The target was an SRPBCC domain-containing protein from Hyphomicrobiales.

Target sequence: MNDTSTGTRAVIVERELPYPPEKIWRALTEPHLIAEWLAKTDFNAVTGHRFTVKIDPQPDRSFVFACEVTAVEPHKVLTYTWNSVGDESGNGLRSTVTWRLTATPTGTLLRMEQSGFAPDRPHFYHGARMGWPQFVTKLEEVLARID

Starting minibinder sequence: DDDDDDLFSKLGNADDEEGLEQFARAVVEFYRRNQLTPAQLQEFIDMLMFWLKPKELAEAFERLVRRFLNQ

Here is the predicted structure of the unmutated complex.
């Protein structure tokens, strides 16, 4: 059955990870760690902080996303916007990424959600749906390596 | 069933020429079914190429998509 929703869609990736929330928070918020699973960035976990994420599929090609931190609950919730750059008309991607960490008896439930995908530009949704599980796998590899 | 959702479950199987052709044809079907613009198609191709390794496979994928668009 095709999606019959009239609203926006969301991509959700969940992982039960055998680490305390504090360790996962470091990987989500420290630029030198973010660079290992996502991209080089000048991220800072402060509401209102603006940063960019540049993803390079080829040497001459990149996706650049303009981001702004909108919520920080240390070790629990991190939210930022995730918008395509250079789209003054509003035809590009406008979305929100939320990371949520919930302590469990064996570690932490990590939940990533990217929301706001317009149904009339479905390629952004499907690209994100394919890509985020792979970025999260890289995040898991970083977590396994650091102290 | 949503054919677009099923399409992208197959990325992990695009590690040889047959799988890559199947994936490229599925991208062309997605483009046509969703009436994407050429710019949107290029954005989508670039997103998918990021995950195709090695780089030669990603380049072959783009060439196949372009070839199948002309059919």
């Amino acid at each position: 059955m095709n999606d019959t929703s009239t609203g926006t869609r969301a991509v959700i990736v969940e992982r039960e990870l055998p680490y305390p929330p504090e360790k996962i928070w470091r990987a989500l918020t420290e630029p030198h760690l973010i660079a290992e699973w996502l991209a080089k960035t000048d991220f800072n976990a402060v509401t209102g902080h603006r940063f960019t994420v540049k993803i390079d599929p080829q040497p001459d090609r990149s996706f650049v996303f303009a981001c702004e931190v909108t919520a920080v609950e240390p070790h629990k919730v991190l939210t930022y916007t995730w918008n395509s750059v250079g789209d003054e008309s509003g035809n590009g991607l406008r979305s929100t990424v939320t990371w949520r960490l919930t302590a469990t008896p064996t570690g932490t439930l990590l939940r990533m959600e990217q929301s706001g995908f317009a149904p009339d530009r479905p390629h952004f949704y499907h690209g994100a749906r394919m890509g985020w599980p792979q970025f999260v796998t890289k995040l898991e590899e970083v977590l396994a390596r650091i102290d | 069933d949503d054919d677009d959702d099923d399409l992208f479950s197959k990325l992990g199987n695009a590690d040889d020429e047959e799988g890559l052709e199947q994936f490229a044809r599925a991208v062309v079907e997605f483009y046509r079914r969703n009436q994407l613009t050429p710019a949107q198609l290029q954005e989508f191709i670039d997103m998918l190429m990021f995950w195709l390794k090695p780089k030669e496979l990603a380049e072959a994928f783009e060439r196949l998509v372009r070839r199948f668009l002309n059919q």

All structures and binding outcomes described here were computed predictions, not laboratory measurements.

## Round 1: L36F

L36F was predicted to make the binder more potent than the starting design. In the loop between binder helices 2 and 3, leucine had touched only the target's P122, whereas phenylalanine also reached H123 and H126. A broad aromatic face probably suited this patch of proline and histidine rings. The variant became the reference, the best design so far, on which further swaps were made.

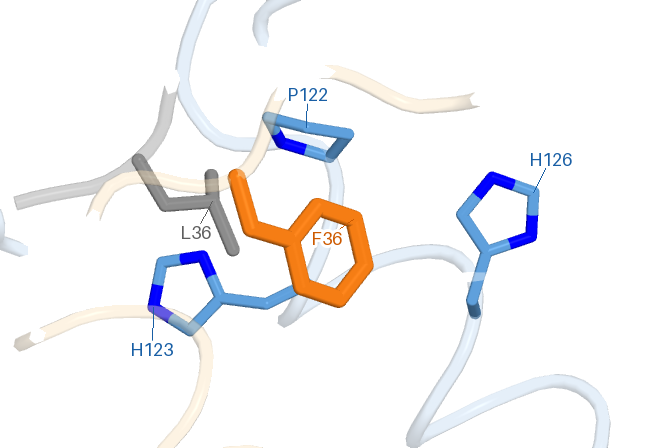
L36F beside the target's P122, H123 and H126, with the old side chain gray, the new one orange and target residues blue. The close-ups each come from a single predicted structure, whose polar contacts are dashed; the text goes by what most predictions agree on, which may be fewer bonds.

## Round 2: D4F/N34E/D46E/F50H

Variant D4F/N34E/D46E/F50H behaved as an improved binder in the prediction. In helix 1, F4 gave up aspartate's salt bridge to the target's R129 and hydrogen bond to H126, and lay against R129 and M130. E34, in helix 2, kept a hydrogen bond to the target's H126 and nestled against it.

In helix 3, the longer E46 preserved a salt bridge to the target's R61 while resting on R61 and F63. H50 retained the target's I55 and P57 but lost D56 and F135. Added nonpolar contact with the methionine may have helped, though no swap could be credited alone. All four were carried into the new reference.

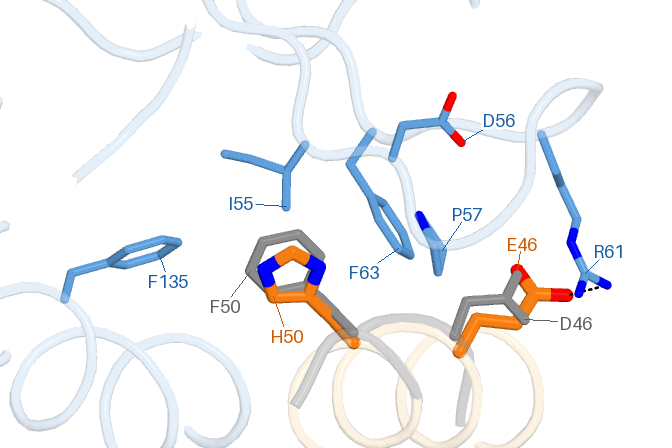
F50H and D46E with the target's I55, D56, P57, R61, F63 and F135.

## Round 3: F8V/F36Y/E43H/W51F

F8V/F36Y/E43H/W51F seemed to hurt predicted binding badly. The smaller V8 lost the target's P133, and H43 exchanged a hydrogen bond to the target's H123 for contact with F63, H123 and F124. Y36 and F51 kept their predecessors' partners, and Y36 even added a hydrogen bond to the target's H126. The new contacts evidently did not offset the losses, and the reference stood.

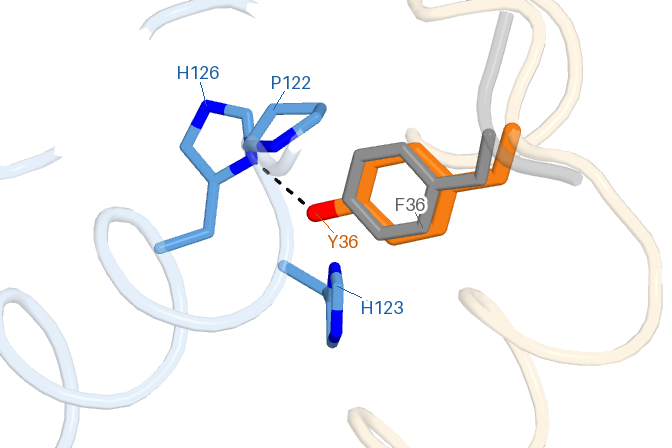
F36Y with the target's P122, H123 and H126.

## Round 4: F8L/E46A/H50Y/W51H

F8L/E46A/H50Y/W51H was predicted to leave the binder less potent than the reference. L8 no longer reached the target's P133, and A46, short and uncharged, lost the salt bridge to R61. Y50 traded the target's P57 for D56 and F135, while H51 met the same residues as tryptophan with a smaller, more polar ring. Lost charge pairing or reduced nonpolar surface could have been responsible, and the swaps were dropped.

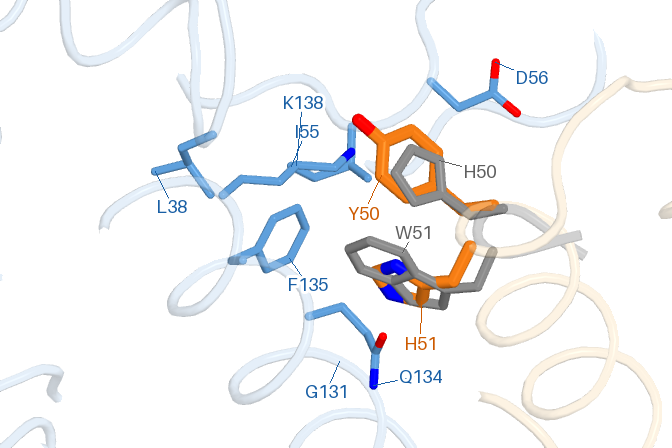
H50Y and W51H near the target's I55, D56, G131, Q134 and F135.

## Round 5: F4L/L7V/F36R/K55L

Variant F4L/L7V/F36R/K55L was modelled as a severely compromised binder. It could not be placed reliably on the target, so its contacts were unknown. The swaps shrank two helix 1 side chains that had covered the target's M130 and put a positive charge where F36 had met P122, H123 and H126. K55, in binder helix 4, had only grazed the target's Q58, making that swap a less likely cause.

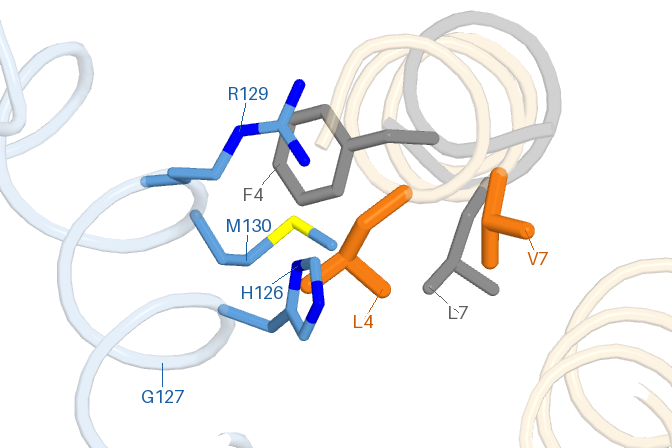
F4L and L7V laid onto the earlier design's pose, near the target's H126, G127, R129 and M130.

## Round 6: F8L/F36M/Q42A/H50F

F8L/F36M/Q42A/H50F appeared to do great harm to computed binding. The flexible M36 held only the target's H123, releasing P122 and H126. L8 again lost the target's P133, and A42 gave up a marginal contact with R61. Restoring F50 recovered the target's D56 and F135 without rescuing the variant. Losing the ring at binder position 36 was a plausible contributor.

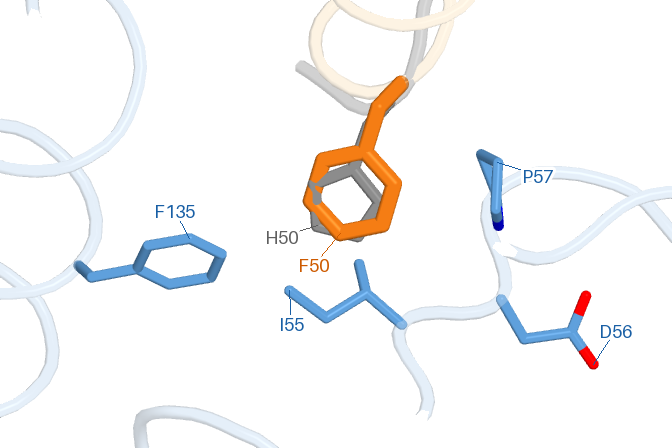
H50F with the target's I55, D56, P57 and F135.

## Round 7: M47F

M47F was expected to render the binder far less potent than the reference. From the middle of helix 3, methionine had fitted against the target's F63, H123 and F124. Phenylalanine kept F63 but turned toward G127 and G131, leaving the other rings behind. This site apparently needed a slender, flexible chain that could follow the aromatic surfaces, so M47 stayed.

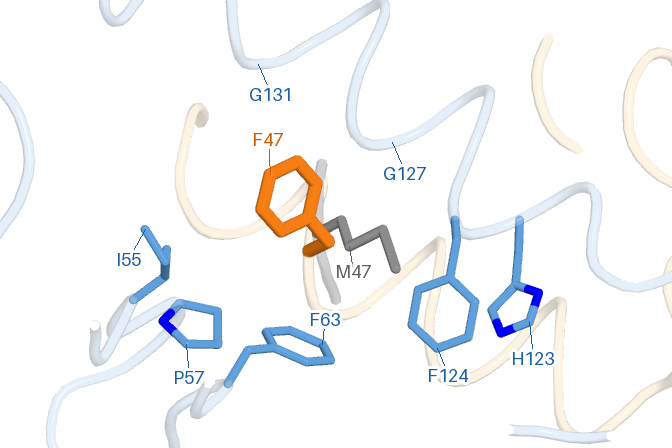
M47F among the target's F63, H123, F124, G127 and G131.

## Round 8: G12N

Variant G12N behaved as roughly equivalent to the reference in the prediction. Neither residue at this helix 1 position made lasting contact with the target, which probably explained the tolerance. The swap was not carried forward.

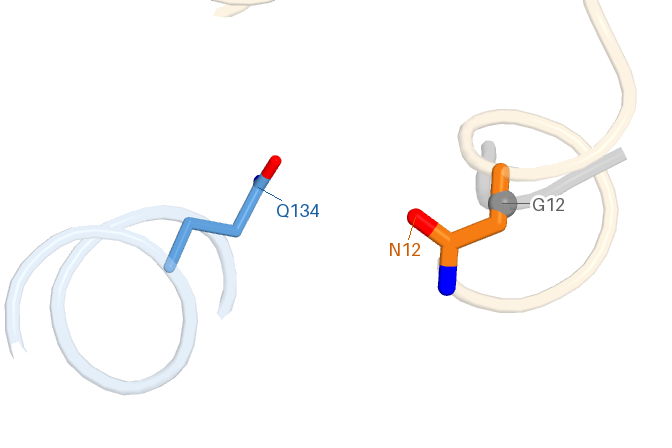
G12N near the target's Q134.

## Round 9: F30W

F30W seemed to weaken predicted binding sharply. Both rings, projecting from helix 2, touched the target's H126. With tryptophan, however, the binder's E34 lost its hydrogen bond to that histidine and L7 lost the target's M130. New polar contacts from the binder's D1 and D5 to the target's R129 did not compensate. The larger ring may have crowded its neighbors out of position, and F30 was retained.

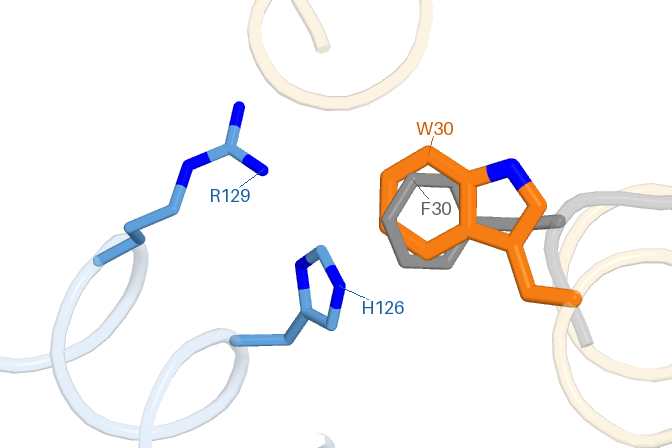
F30W with the target's H126 and R129.

## Round 10: E59D

E59D was predicted to leave the binder about as potent as the reference. The swap shortened an acidic side chain in helix 4 without changing its charge, and neither version steadily engaged the target. Minor contact shifts elsewhere had little apparent effect, and the reference was unchanged.

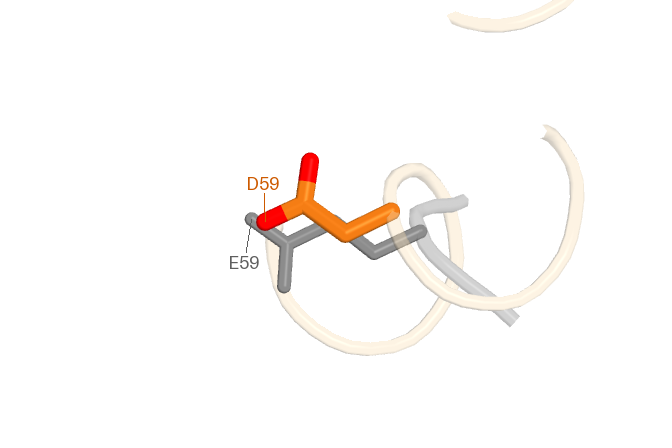
E59D, with no target residue close enough to be drawn.

## Round 11: L7G/F8W/F30V/F36L

Variant L7G/F8W/F30V/F36L emerged as a compromised binder in the modelling. Glycine removed the side chain that had met the target's M130, and the binder's L11 lost that contact too. W8 kept the target's M130 but exchanged P133 for Q134. V30 still touched the target's H126, whereas L36 fell short of it. Thinner cover over the methionine and histidine probably contributed, and none of the swaps was kept.

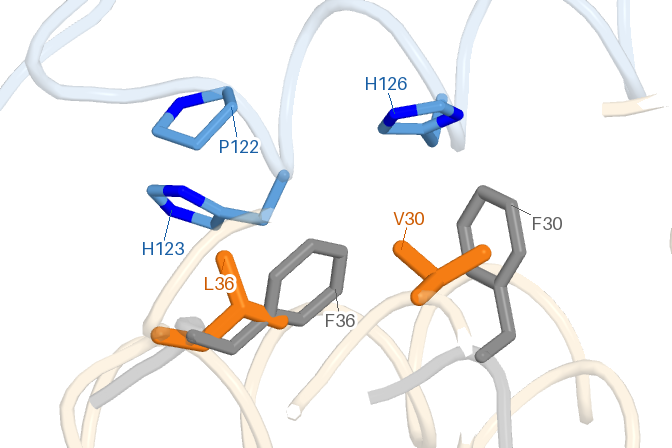
F36L and F30V with the target's P122, H123 and H126.

## Round 12: F4Q/F30S/F36V/E43V

F4Q/F30S/F36V/E43V looked highly damaging to predicted binding. No dependable arrangement of the complex emerged. The variant lacked the aromatic rings that had met the target's M130, H126 and P122, as well as the glutamate that had hydrogen-bonded to H123. Stripping so much of the interface together left individual effects unresolved.

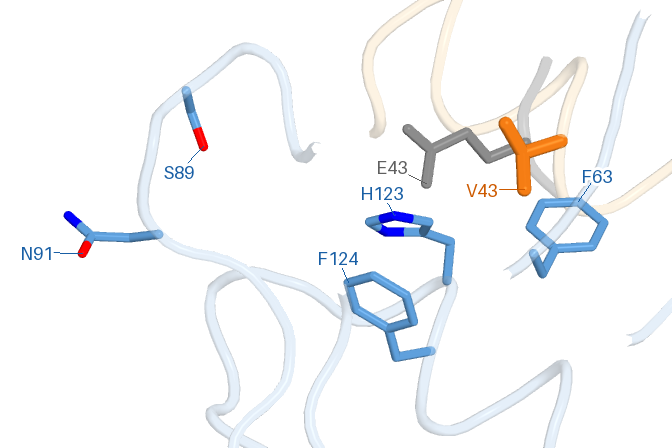
E43V near the target's F63, H123 and F124.

## Round 13: F30L/F36Y/E46D/W51Y

F30L/F36Y/E46D/W51Y was computed to make the binder much less potent than the reference. L30 and Y51 kept the same target partners with smaller side chains. Y36 lost the target's H126, as did the hydrogen bond from the binder's E34, and D46 no longer paired with the target's R61. Chemically conservative swaps thus seemed to loosen several parts of the interface at once.

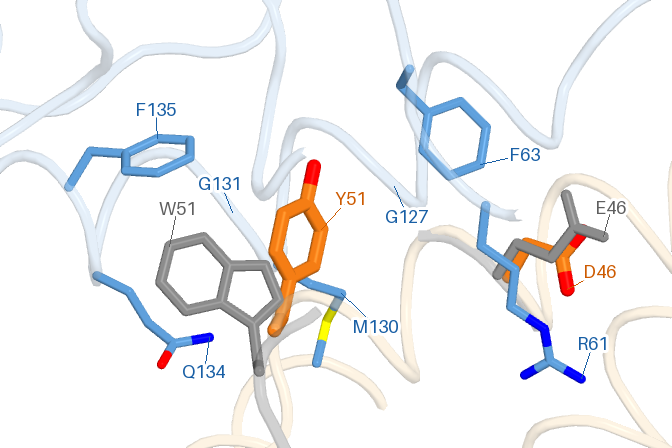
W51Y and E46D with the target's R61, F63, G131, Q134 and F135.

## Round 14: F4E/Q40N/E46L/M47I

Variant F4E/Q40N/E46L/M47I behaved as a greatly compromised binder in the prediction. E4 formed a salt bridge to the target's R129 and a hydrogen bond to H126 but abandoned M130. In helix 3, the shorter N40 hydrogen-bonded to the target's H123 instead of the D120 backbone, and L46 could not pair with R61. The branched I47 lost the target's H123 and F124, as phenylalanine had, again suggesting that shape mattered there beyond hydrophobicity.

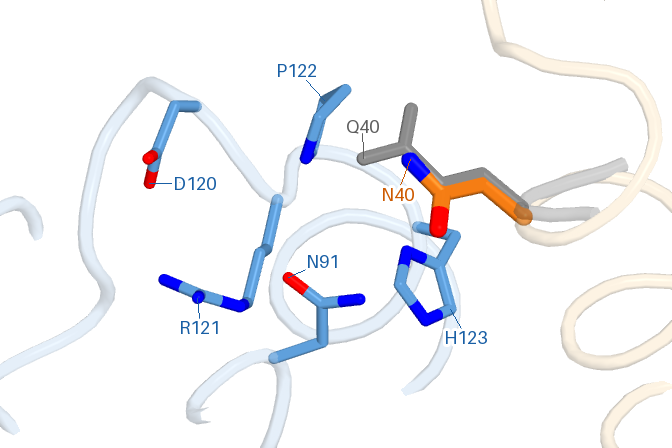
Q40N with the target's D120, R121, P122 and H123.

## Round 15: F4W

F4W appeared to hurt modelled binding severely. Tryptophan stayed against the target's R129 but no longer touched M130. Across the interface, the binder's E46 also lost its salt bridge to the target's R61. The bulkier ring may have fitted poorly between arginine and methionine and shifted the binder, so F4 remained.

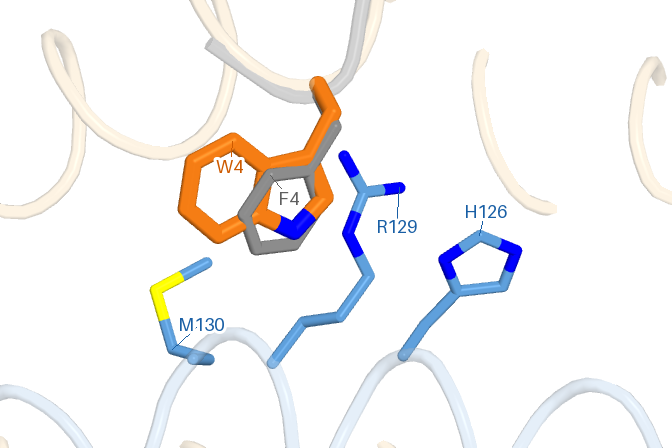
F4W with the target's H126, R129 and M130.

## Round 16: F36T

F36T was predicted to render the binder far less potent than the reference. Threonine reached only the target's P122, leaving H123 and H126 without their partner in the binder's loop. Together with round 1, this isolated swap suggested that the position needed a side chain broad enough to span the proline and the histidines.

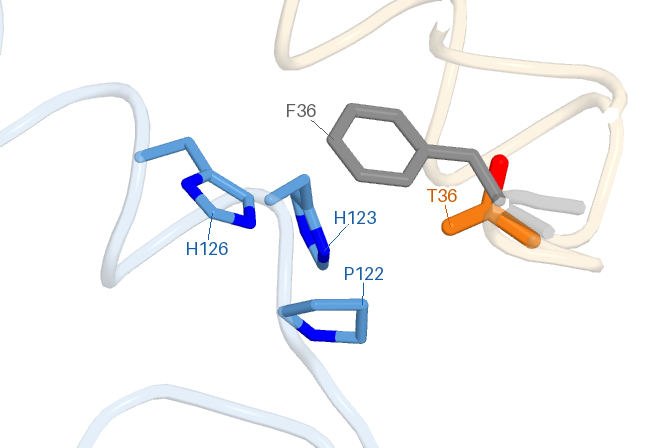
F36T with the target's P122, H123 and H126.

## Round 17: F4A/L7H/E46D/H50R

Variant F4A/L7H/E46D/H50R was modelled as a badly compromised binder. Neither A4 nor H7 held steady contact with the target, so both lost M130. D46 kept the salt bridge to the target's R61, and R50 still met I55 and P57, though it brought a positive charge near the target's arginine. The helix 1 losses offered the likeliest explanation, but were not tested alone.

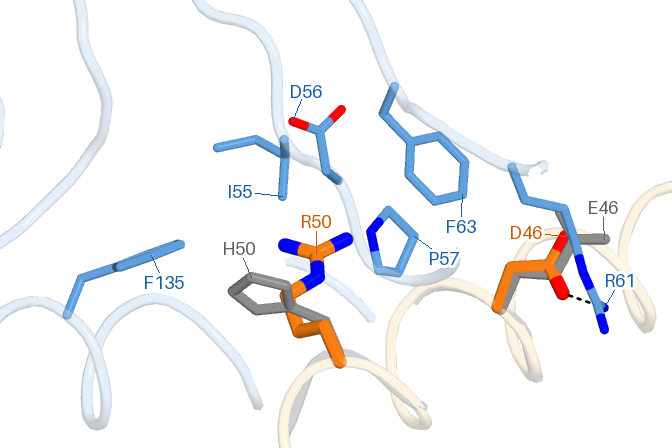
H50R and E46D with the target's I55, P57, R61 and F63.

## Round 18: F8K/F30Q/Q40W/M47T

F8K/F30Q/Q40W/M47T seemed to impair predicted binding drastically. Its placement was too uncertain to show contacts. Charged or polar residues replaced nonpolar ones that had faced the target's M130, H126 and F124, while a bulky tryptophan replaced the glutamine bonded to the target's D120 backbone. Any of these could have disrupted the fit.

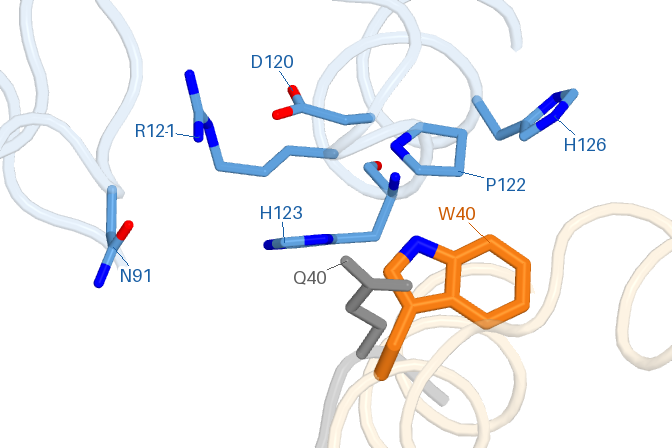
Q40W near the target's D120, R121, P122 and H123.

## The final design and the target's preferences

The best design overall came from round 2 and carried D4F/N34E/L36F/D46E/F50H. It was predicted to bind far better than the starting design, with a confidently modelled interface.

Final sequence: DDDFDDLFSKLGNADDEEGLEQFARAVVEFYRREQFTPAQLQEFIEMLMHWLKPKELAEAFERLVRRFLNQ

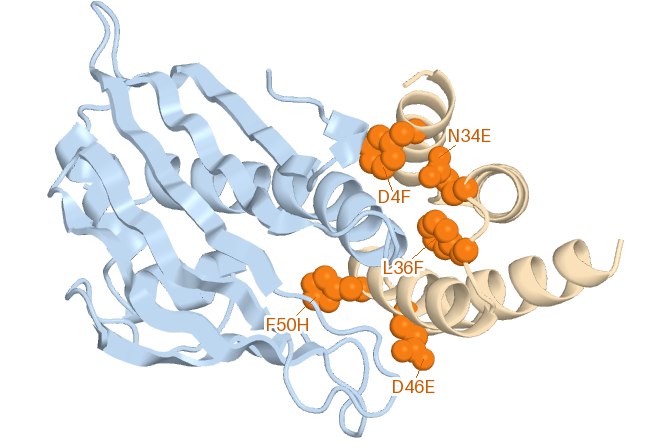
The final complex, with the target pale blue, the binder pale orange and side chains that differ from the start as orange spheres.

The predictions favored closely fitted, largely nonpolar cover along the target's helical stretch from P122 to F135. Single swaps gave the firmest evidence. They favored phenylalanine at binder position 36 across the target's P122, H123 and H126, phenylalanine at 30 against H126, and phenylalanine at 4 against R129 and M130. Position 47 favored a flexible methionine among the target's F63, H123 and F124.

Other preferences were less certain, resting on contacts and combined swaps. The binder's L7, F8, L11 and L48 supplied nonpolar cover for the target's M130, and its large W51 lay over G131, Q134 and F135. Hydrogen bonds ran from the binder's E34, Q40 and E43 to the target's H126, D120 backbone and H123, respectively. The binder's acidic D1 and E46 paired with the target's R129 and R61. Its H50 met the target's I55 and P57, though histidine's own merit there was never isolated.

The predictions argued against tryptophan at binder positions 4 and 30, phenylalanine at 47, a smaller residue at 36, and uncovering the target's M130. The swaps at positions 12 and 59, outside the interface, made little predicted difference.